# Minibinder design against a ketosteroid isomerase-like protein

The target was a ketosteroid isomerase-like protein from Pseudonocardiaceae.

Target sequence: MSQPASPREVAESLSKRFRNRSWAELSELYDENAVVEHPFALPQPMRTEGRAALHERFLSAPTRPFEMSWSAEVIYQTDDPEVVIMQYDSTLTAKEGGKTVTGANLLVIRVRDGRIVHSVDFHNHAAFATLME

Starting binder sequence: MSIEDLIEEIMRLLEELEKKGKMPEQLQQVKQIFKYIKKHKGGGGSSKKQIAKILLKILKSYIEQIEK

Modelled complex:
Amino acid sequence: MSQPASPREVAESLSKRFRNRSWAELSELYDENAVVEHPFALPQPMRTEGRAALHERFLSAPTRPFEMSWSAEVIYQTDDPEVVIMQYDSTLTAKEGGKTVTGANLLVIRVRDGRIVHSVDFHNHAAFATLME
Amino acid sequence: MSIEDLIEEIMRLLEELEKKGKMPEQLQQVKQIFKYIKKHKGGGGSSKKQIAKILLKILKSYIEQIEK
């Protein structure tokens, strides 16, 4: 019998599904009661509670006015066996006009029993906001 | 810039935001990353430094945006 995926393995799956644009399969990585926070979101911090709400957010990705690509991923195991930190670069490309912005991101991801229970996502929202200017 | 210098600069910026009454709960989440960076033994100095650099960039961009 297989053991639950490790925090590193879950983070790798998250990255792979984002890169493959597997929007409908992302929420499976999260616990039913998972919490995702975006402390630097504009105009104010954002918090999403629950796999169902996360699923809806992920499915909305194709309706955004930009495409996003993911690169330069590094995953760090912390001294807490449940927690990994993942860094990566996002390049957002406007669907109209082709303007691009690249920014670095950090995710602090807590995994229990093979599923994400809490994620604090530090995105450079301020830099990404310049895409629509 | 050393990792210690980067953390000190981040801490100064966070303290300025707290004095202005801005986003104290969000700032605690940034401080939690410092515990992982300072205590992490297996990553070596360059990986901790990279994490701190990314946080500093995000924090500086955020501060610039909210001060408009």

All structures and mutation effects described here were predicted by computation, not measured in experiments.

## 1. I51N and L59R

Mutating binder helix 3 with I51N and L59R gave a far poorer predicted binder than the starting design, which remained the template. I51 had packed against target Y76, I85 and L106, and L59 against target F40. The variant could not be placed reliably on the target. Polar side chains probably suited these hydrophobic surfaces badly, though neither mutation was tried alone.

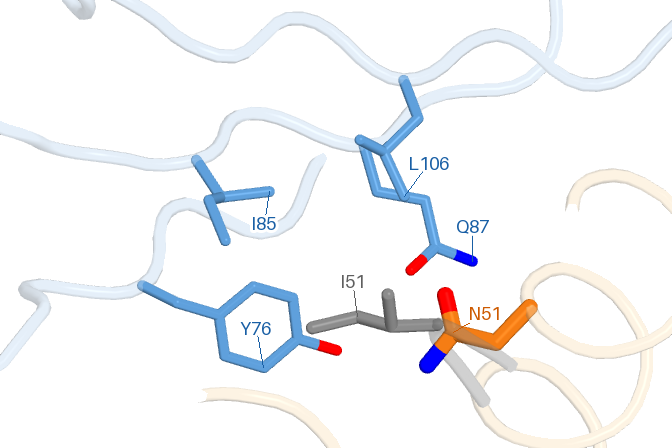
I51N near target Y76, I85 and L106, with the old side chain in gray, the new one in orange and target residues in blue. Only one of the repeated predictions is pictured each time, with dashes for its possible hydrogen bonds; some don't hold up in repeat predictions, and the text doesn't count them.

## 2. Q26T and I58V

With Q26T in helix 2 and I58V in helix 3, the design was expected to be a much weaker binder than the template. T26 still met target P39. V58, one carbon smaller than isoleucine, kept target F40 and N124 but lost F122 and H123. Binder Q29, V30 and Y36 also gave up contacts, suggesting looser packing along helix 2.

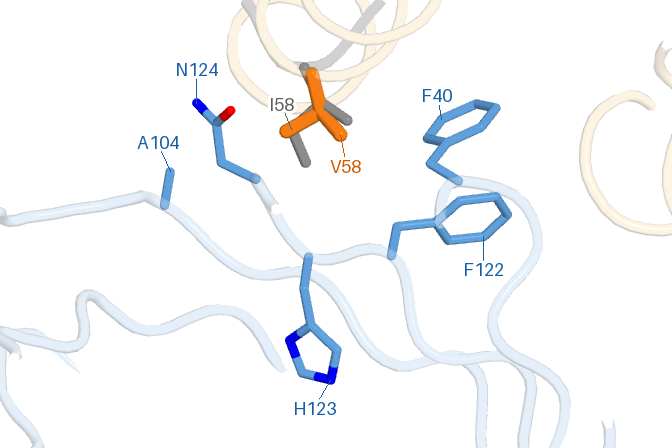
I58V beside target F40, F122, H123 and N124.

## 3. K39R and L55Y

K39R in helix 2, combined with L55Y in helix 3, produced a far poorer predicted binder. K39 had only grazed target D79, and R39 found no lasting partner. Y55 kept leucine's contacts with target L106 and F122 and added F40, but the binder shifted, and its Q29, V30 and I58 each lost packing. The larger ring may have displaced its neighbors.

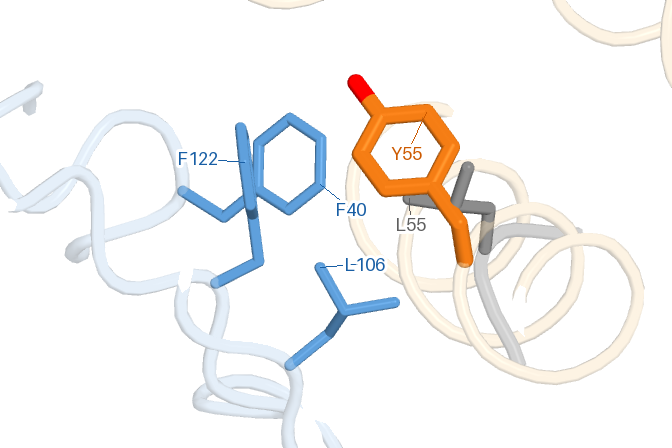
L55Y among target F40, L106 and F122.

## 4. I51L, L55M and Y62G

The helix 3 mutations I51L, L55M and Y62G were expected to make a much weaker binder. No dependable binding arrangement emerged. Positions 51 and 55 stayed hydrophobic but changed shape where they had met target L106. Glycine removed the ring that had lain against target F40 and L42, and it also tends to destabilize helices. Any of these changes could have contributed.

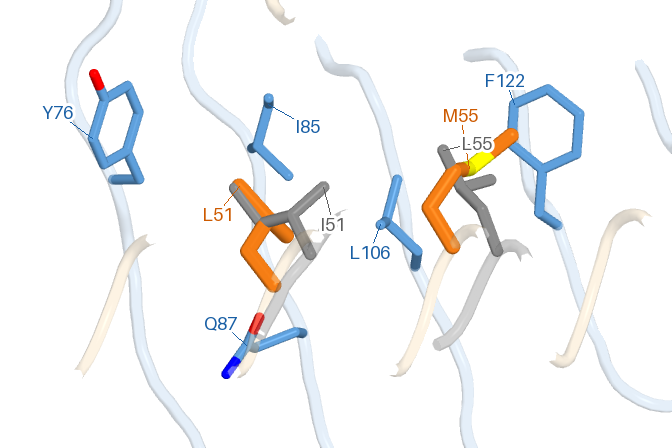
I51L and L55M near target Y76, I85, L106 and F122.

## 5. I33V, H40A and Y62I

I33V in helix 2, H40A in the following loop and Y62I in helix 3 left a predicted binder about equal to the template, which was kept. V33 held target F122 but no longer reached V108. A40, like the histidine, only brushed the target around T78. I62 retained target F40 and L42 and added H125 and A126. Gains and losses may have canceled, and a ring at binder position 62 appeared dispensable.

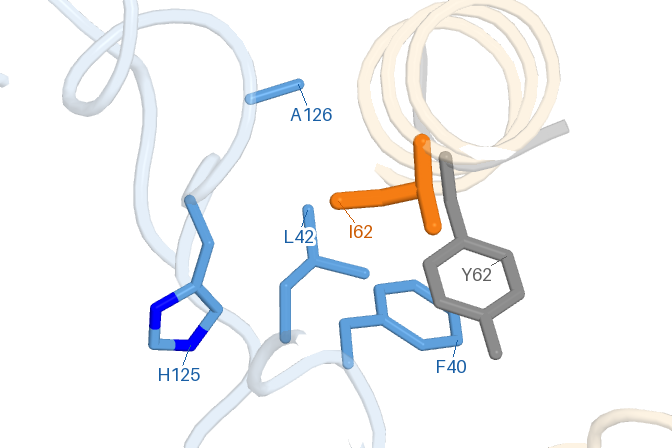
Y62I beside target F40, L42, H125 and A126.

## 6. S47V, I51V and L55W

A poorer predicted binder resulted from S47V, I51V and L55W, all in helix 3. V47 touched target Y76 as serine had. V51 also kept Y76 but fell short of target I85 and L106, while W55 added target F40. Binder I58 traded target F122 and H123 for A104 and N105. Shrinking one side chain and enlarging another a turn away apparently disturbed the fit of the helix.

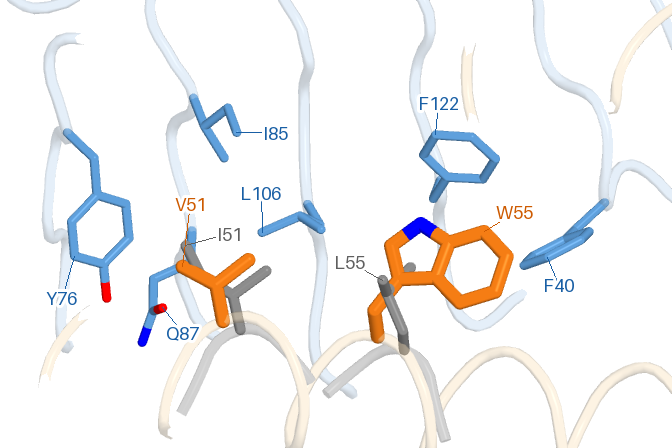
I51V and L55W among target F40, Y76, I85, L106 and F122.

## 7. Q29E

Q29E, alone in helix 2, was expected to be neither a stronger nor a weaker binder, and it was not adopted. The hydrogen bond from Q29 to target E37 gave way to a close pairing of negative charges. E29 nevertheless kept the packing on target P39, V120 and F122. Since glutamate and glutamine are nearly the same shape, that packing may have mattered more than the hydrogen bond.

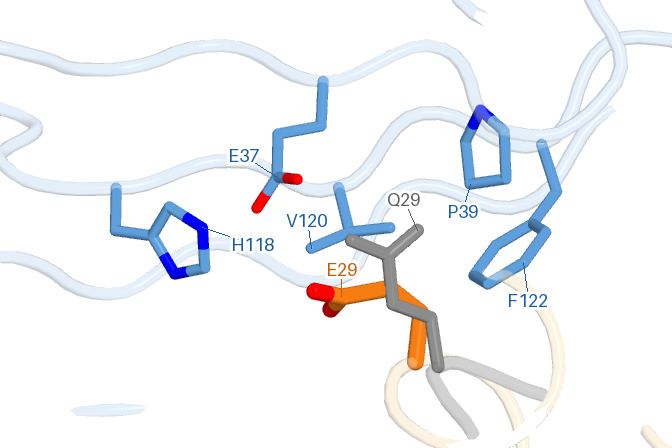
Q29E near target E37, P39, V120 and F122.

## 8. I51V, L55Q and S61R

Together, I51V, L55Q and S61R in helix 3 made a far poorer predicted binder. The model found no reliable placement for it. S61 had made only glancing contact with target N124 and A126, so the likelier causes were the shorter side chain at 51 and the polar amide at 55, where leucine had covered target L106 and F122.

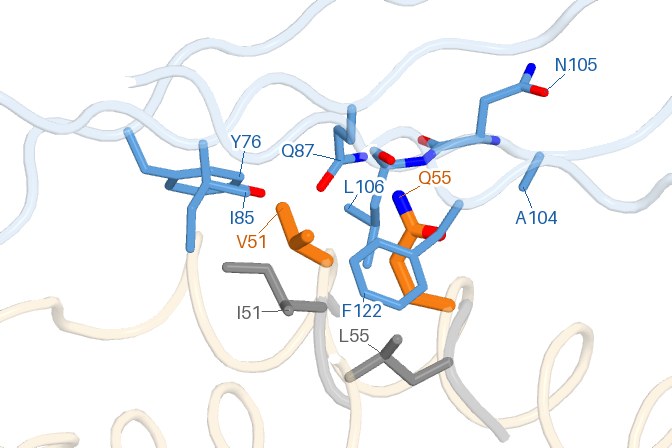
I51V and L55Q, overlaid on the template's pose, near target Y76, I85, L106 and F122.

## 9. S47D

The single mutation S47D, at the start of helix 3, was expected to give a stronger binder and became the new template. D47 packed on target Y76 just as serine had, and binder M23 gained contact with target F40. That gain had also appeared in trials 2 and 5, so the contacts did not explain the result well. Aspartate often stabilizes the N-terminal end of a helix and may have done so here.

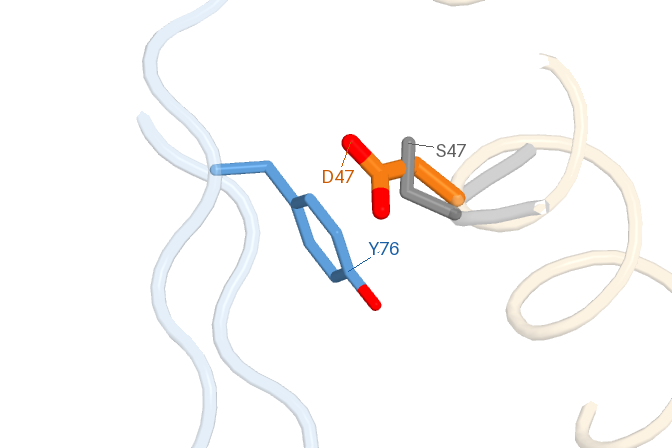
S47D beside target Y76.

## 10. M23F and S61D

Adding M23F, in the loop before helix 2, and S61D in helix 3 yielded neither a better nor a poorer predicted binder. F23 rested on target P45, whereas methionine had met F40. D61 preserved the hydrogen bond that S61 made to target N124 in this template, and also packed against that residue. Both sites seemed tolerant, but neither mutation was carried forward.

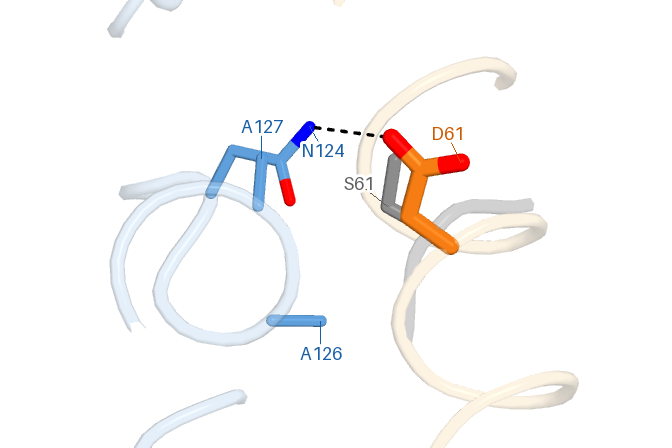
S61D near target N124, A126 and A127.

## 11. I54L and Y62F

The variant carrying I54L and Y62F in helix 3 was expected to be a much weaker binder. L54 kept target Q87 but lost A104 and L106, and F62 kept target F40 but lost L42. Binder Q26 also came away from target F40. Although both mutations were chemically conservative, leucine branches farther from the backbone than isoleucine and may have fitted these target strands less closely.

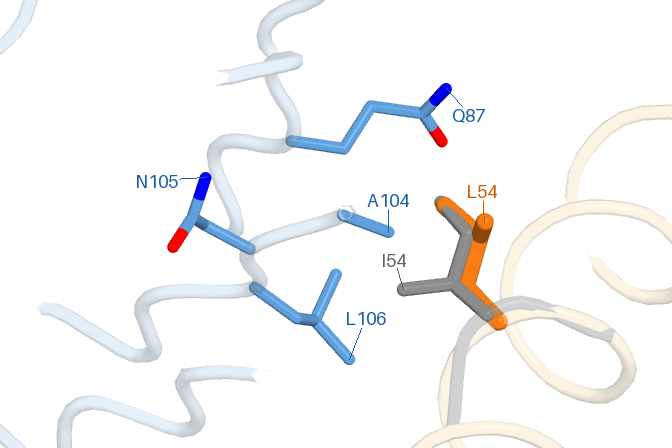
I54L beside target Q87, A104 and L106.

## 12. Q29G, I51T and L55N

Q29G in helix 2, with I51T and L55N in helix 3, gave a far poorer predicted binder. Its position on the target was left uncertain. Glycine removed the side chain that had met target E37, P39 and V120. Threonine and asparagine put small polar groups where the template had covered target I85, L106 and F122, so both helices probably lost support at once.

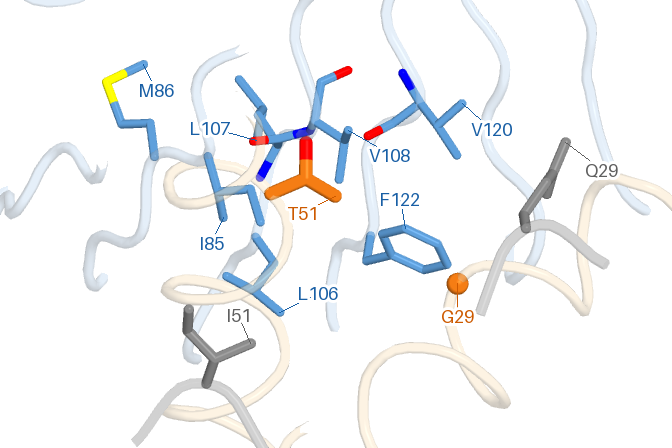
I51T and Q29G, overlaid on the template's pose, near target I85, L106, V120 and F122.

## 13. I58V

On its own, I58V in helix 3 was expected to produce a weaker binder. As in trial 2, valine retained target F40 and N124 and lost F122 and H123. No other contact changed, which suggested that isoleucine's extra methyl group was needed to span this patch. The mutation probably accounted for part of the larger decline in trial 2.

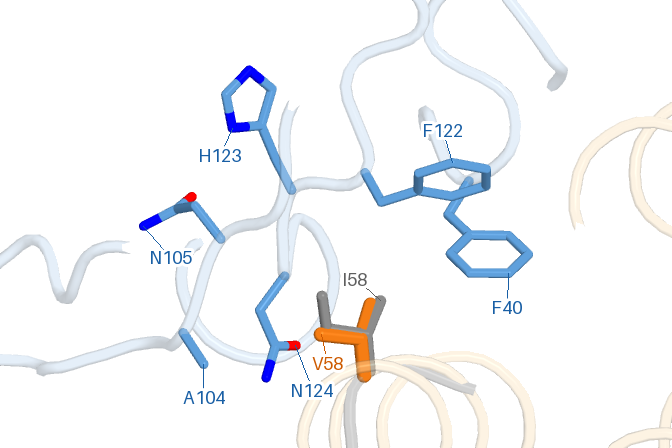
I58V among target F40, F122, H123 and N124.

## 14. Q26G, D47Y and L55W

Combining Q26G in helix 2 with D47Y and L55W in helix 3 led to a far poorer predicted binder. Q26 had packed on target P39 and F40 and hydrogen-bonded to the P39 backbone, while glycine hardly reached the surface. Y47 added target T78, and W55 exchanged target L106 for F40. Binder Q29 lost target P39 and V120. The larger rings apparently could not make up for the lost contacts.

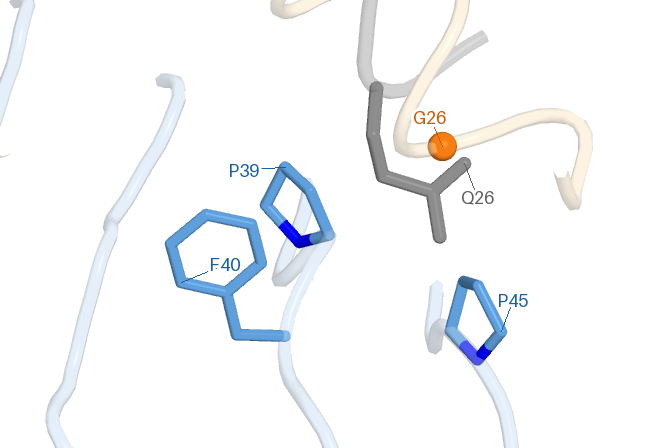
Q26G near target P39, F40 and P45.

## 15. Q29V and Y36R

With Q29V and Y36R in helix 2, the design was expected to be a weaker binder. V29 packed on target V120 and F122 but lost P39 and the hydrogen bond to E37. Y36 had lain against target T78, V83 and V108 and hydrogen-bonded to R110. Arginine lost all of this and brought a positive charge near target R110, which was probably repulsive. Binder I54 also lost target A104 and L106.

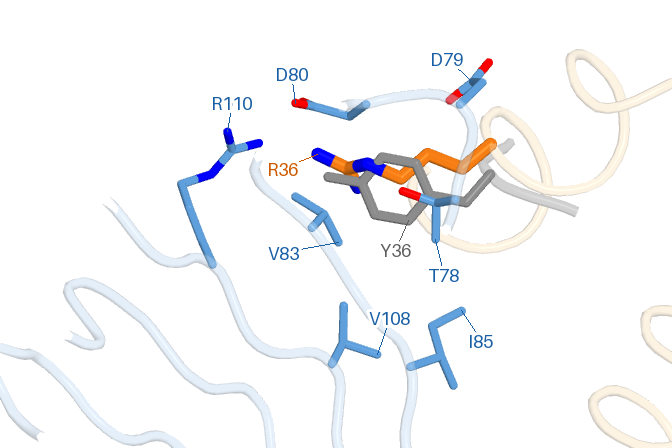
Y36R near target T78, V83, V108 and R110.

## 16. I33L and H40D

I33L in helix 2 and H40D in the following loop made a better predicted binder, and both entered the template. L33 kept target F122 and met I85 in place of V108. H40 had skimmed target Q77, while D40 had no persistent contact. Leucine may have fitted the hydrophobic strands better, or aspartate may have acted through the binder's own loop, but the trial could not separate the two.

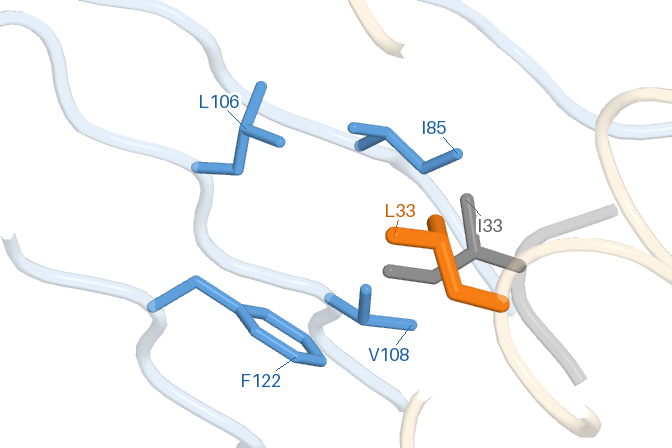
I33L among target I85, L106, V108 and F122.

## 17. Q26M, Y36I and Q50N

A weaker binder was expected from Q26M and Y36I in helix 2 together with Q50N in helix 3. M26 kept target F40 but lost the packing and backbone hydrogen bond to P39. I36 held only target T78, giving up V83, V108 and the hydrogen bond to R110. N50 stayed peripheral. New contacts from binder D40 and K41 around target D79 apparently did not offset these losses.

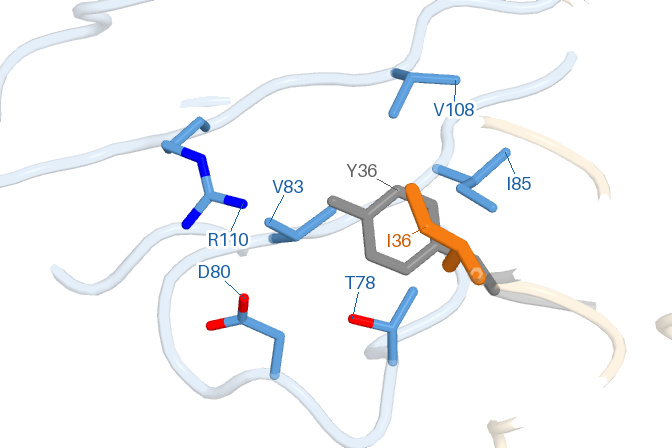
Y36I near target T78, V83, V108 and R110.

## 18. Y36M and I37Y

The adjacent helix 2 mutations Y36M and I37Y gave a poorer predicted binder. M36 preserved the packing on target T78, V83 and V108 and made a backbone hydrogen bond with D79, but it lacked the hydroxyl that had engaged R110. Y37 packed on target I85, which isoleucine had only grazed. Binder Q29 and V30 lost packing, so the added bulk may have eased helix 2 away from the target.

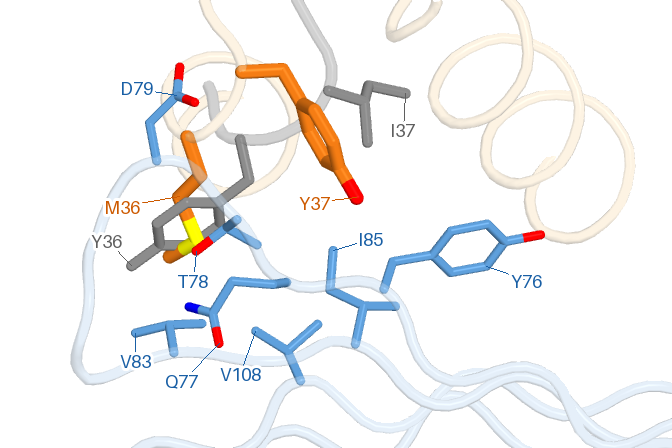
Y36M and I37Y near target T78, D79, V83, I85 and V108.

## 19. Y62H, Q65Y and I66V

Y62H, Q65Y and I66V, near the end of helix 3, were expected to make a stronger binder, and all were kept. H62 stayed on target F40 but released L42. Y65 retained glutamine's contacts with target L42 and A126 and extended to A129, while V66 touched L42 as lightly as isoleucine had. Wider coverage by the Y65 ring was a plausible cause, though no variant isolated it.

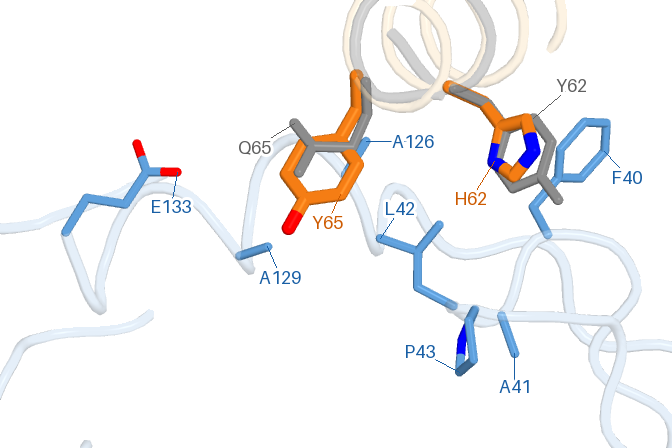
Y62H and Q65Y near target F40, L42, A126 and A129.

## What the predictions favored

The best design came from trial 19 and carried I33L, H40D, S47D, Y62H, Q65Y and I66V. It was a far better predicted binder than the starting design, with a confidently modelled interface.

Final binder sequence: MSIEDLIEEIMRLLEELEKKGKMPEQLQQVKQLFKYIKKDKGGGGSDKKQIAKILLKILKSHIEYVEK

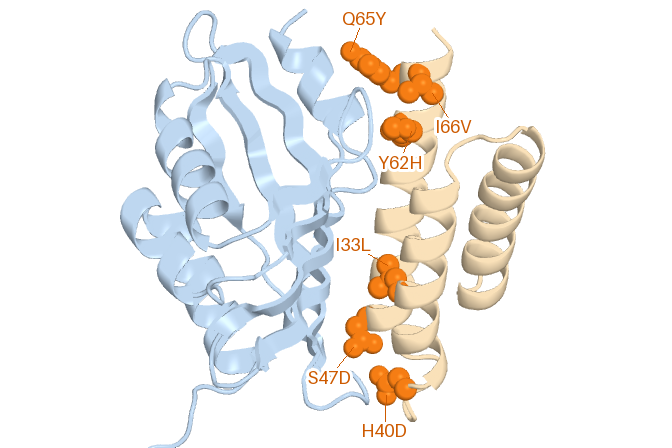
The final complex, with the target in pale blue, the binder in pale orange and side chains that differ from the start as orange spheres.

The predictions favored closely fitted aliphatic side chains over target F40, I85, L106 and F122. Binder L33, I51, I54, L55, I58 and L59 formed this core. Every variant altering 51, 54, 55 or 59 was a poorer predicted binder, although each carried several mutations. The most direct evidence was at 58, where valine alone was predicted to weaken binding.

Around the core, the predictions favored side chains that combined packing with a hydrogen bond: binder Q26 at the target P39 backbone, and binder Y36 at target R110. Position 29 accepted glutamine or glutamate against target P39 and V120. Aspartate was preferred to serine at binder position 47. Position 62 could be tyrosine, isoleucine or histidine against target F40, and tyrosine at 65 covered target L42, A126 and A129 in the best design.

The predictions argued against polar or shortened side chains in the core, large rings at binder position 55, glycine at contacting helix positions, and a positive charge facing target R110.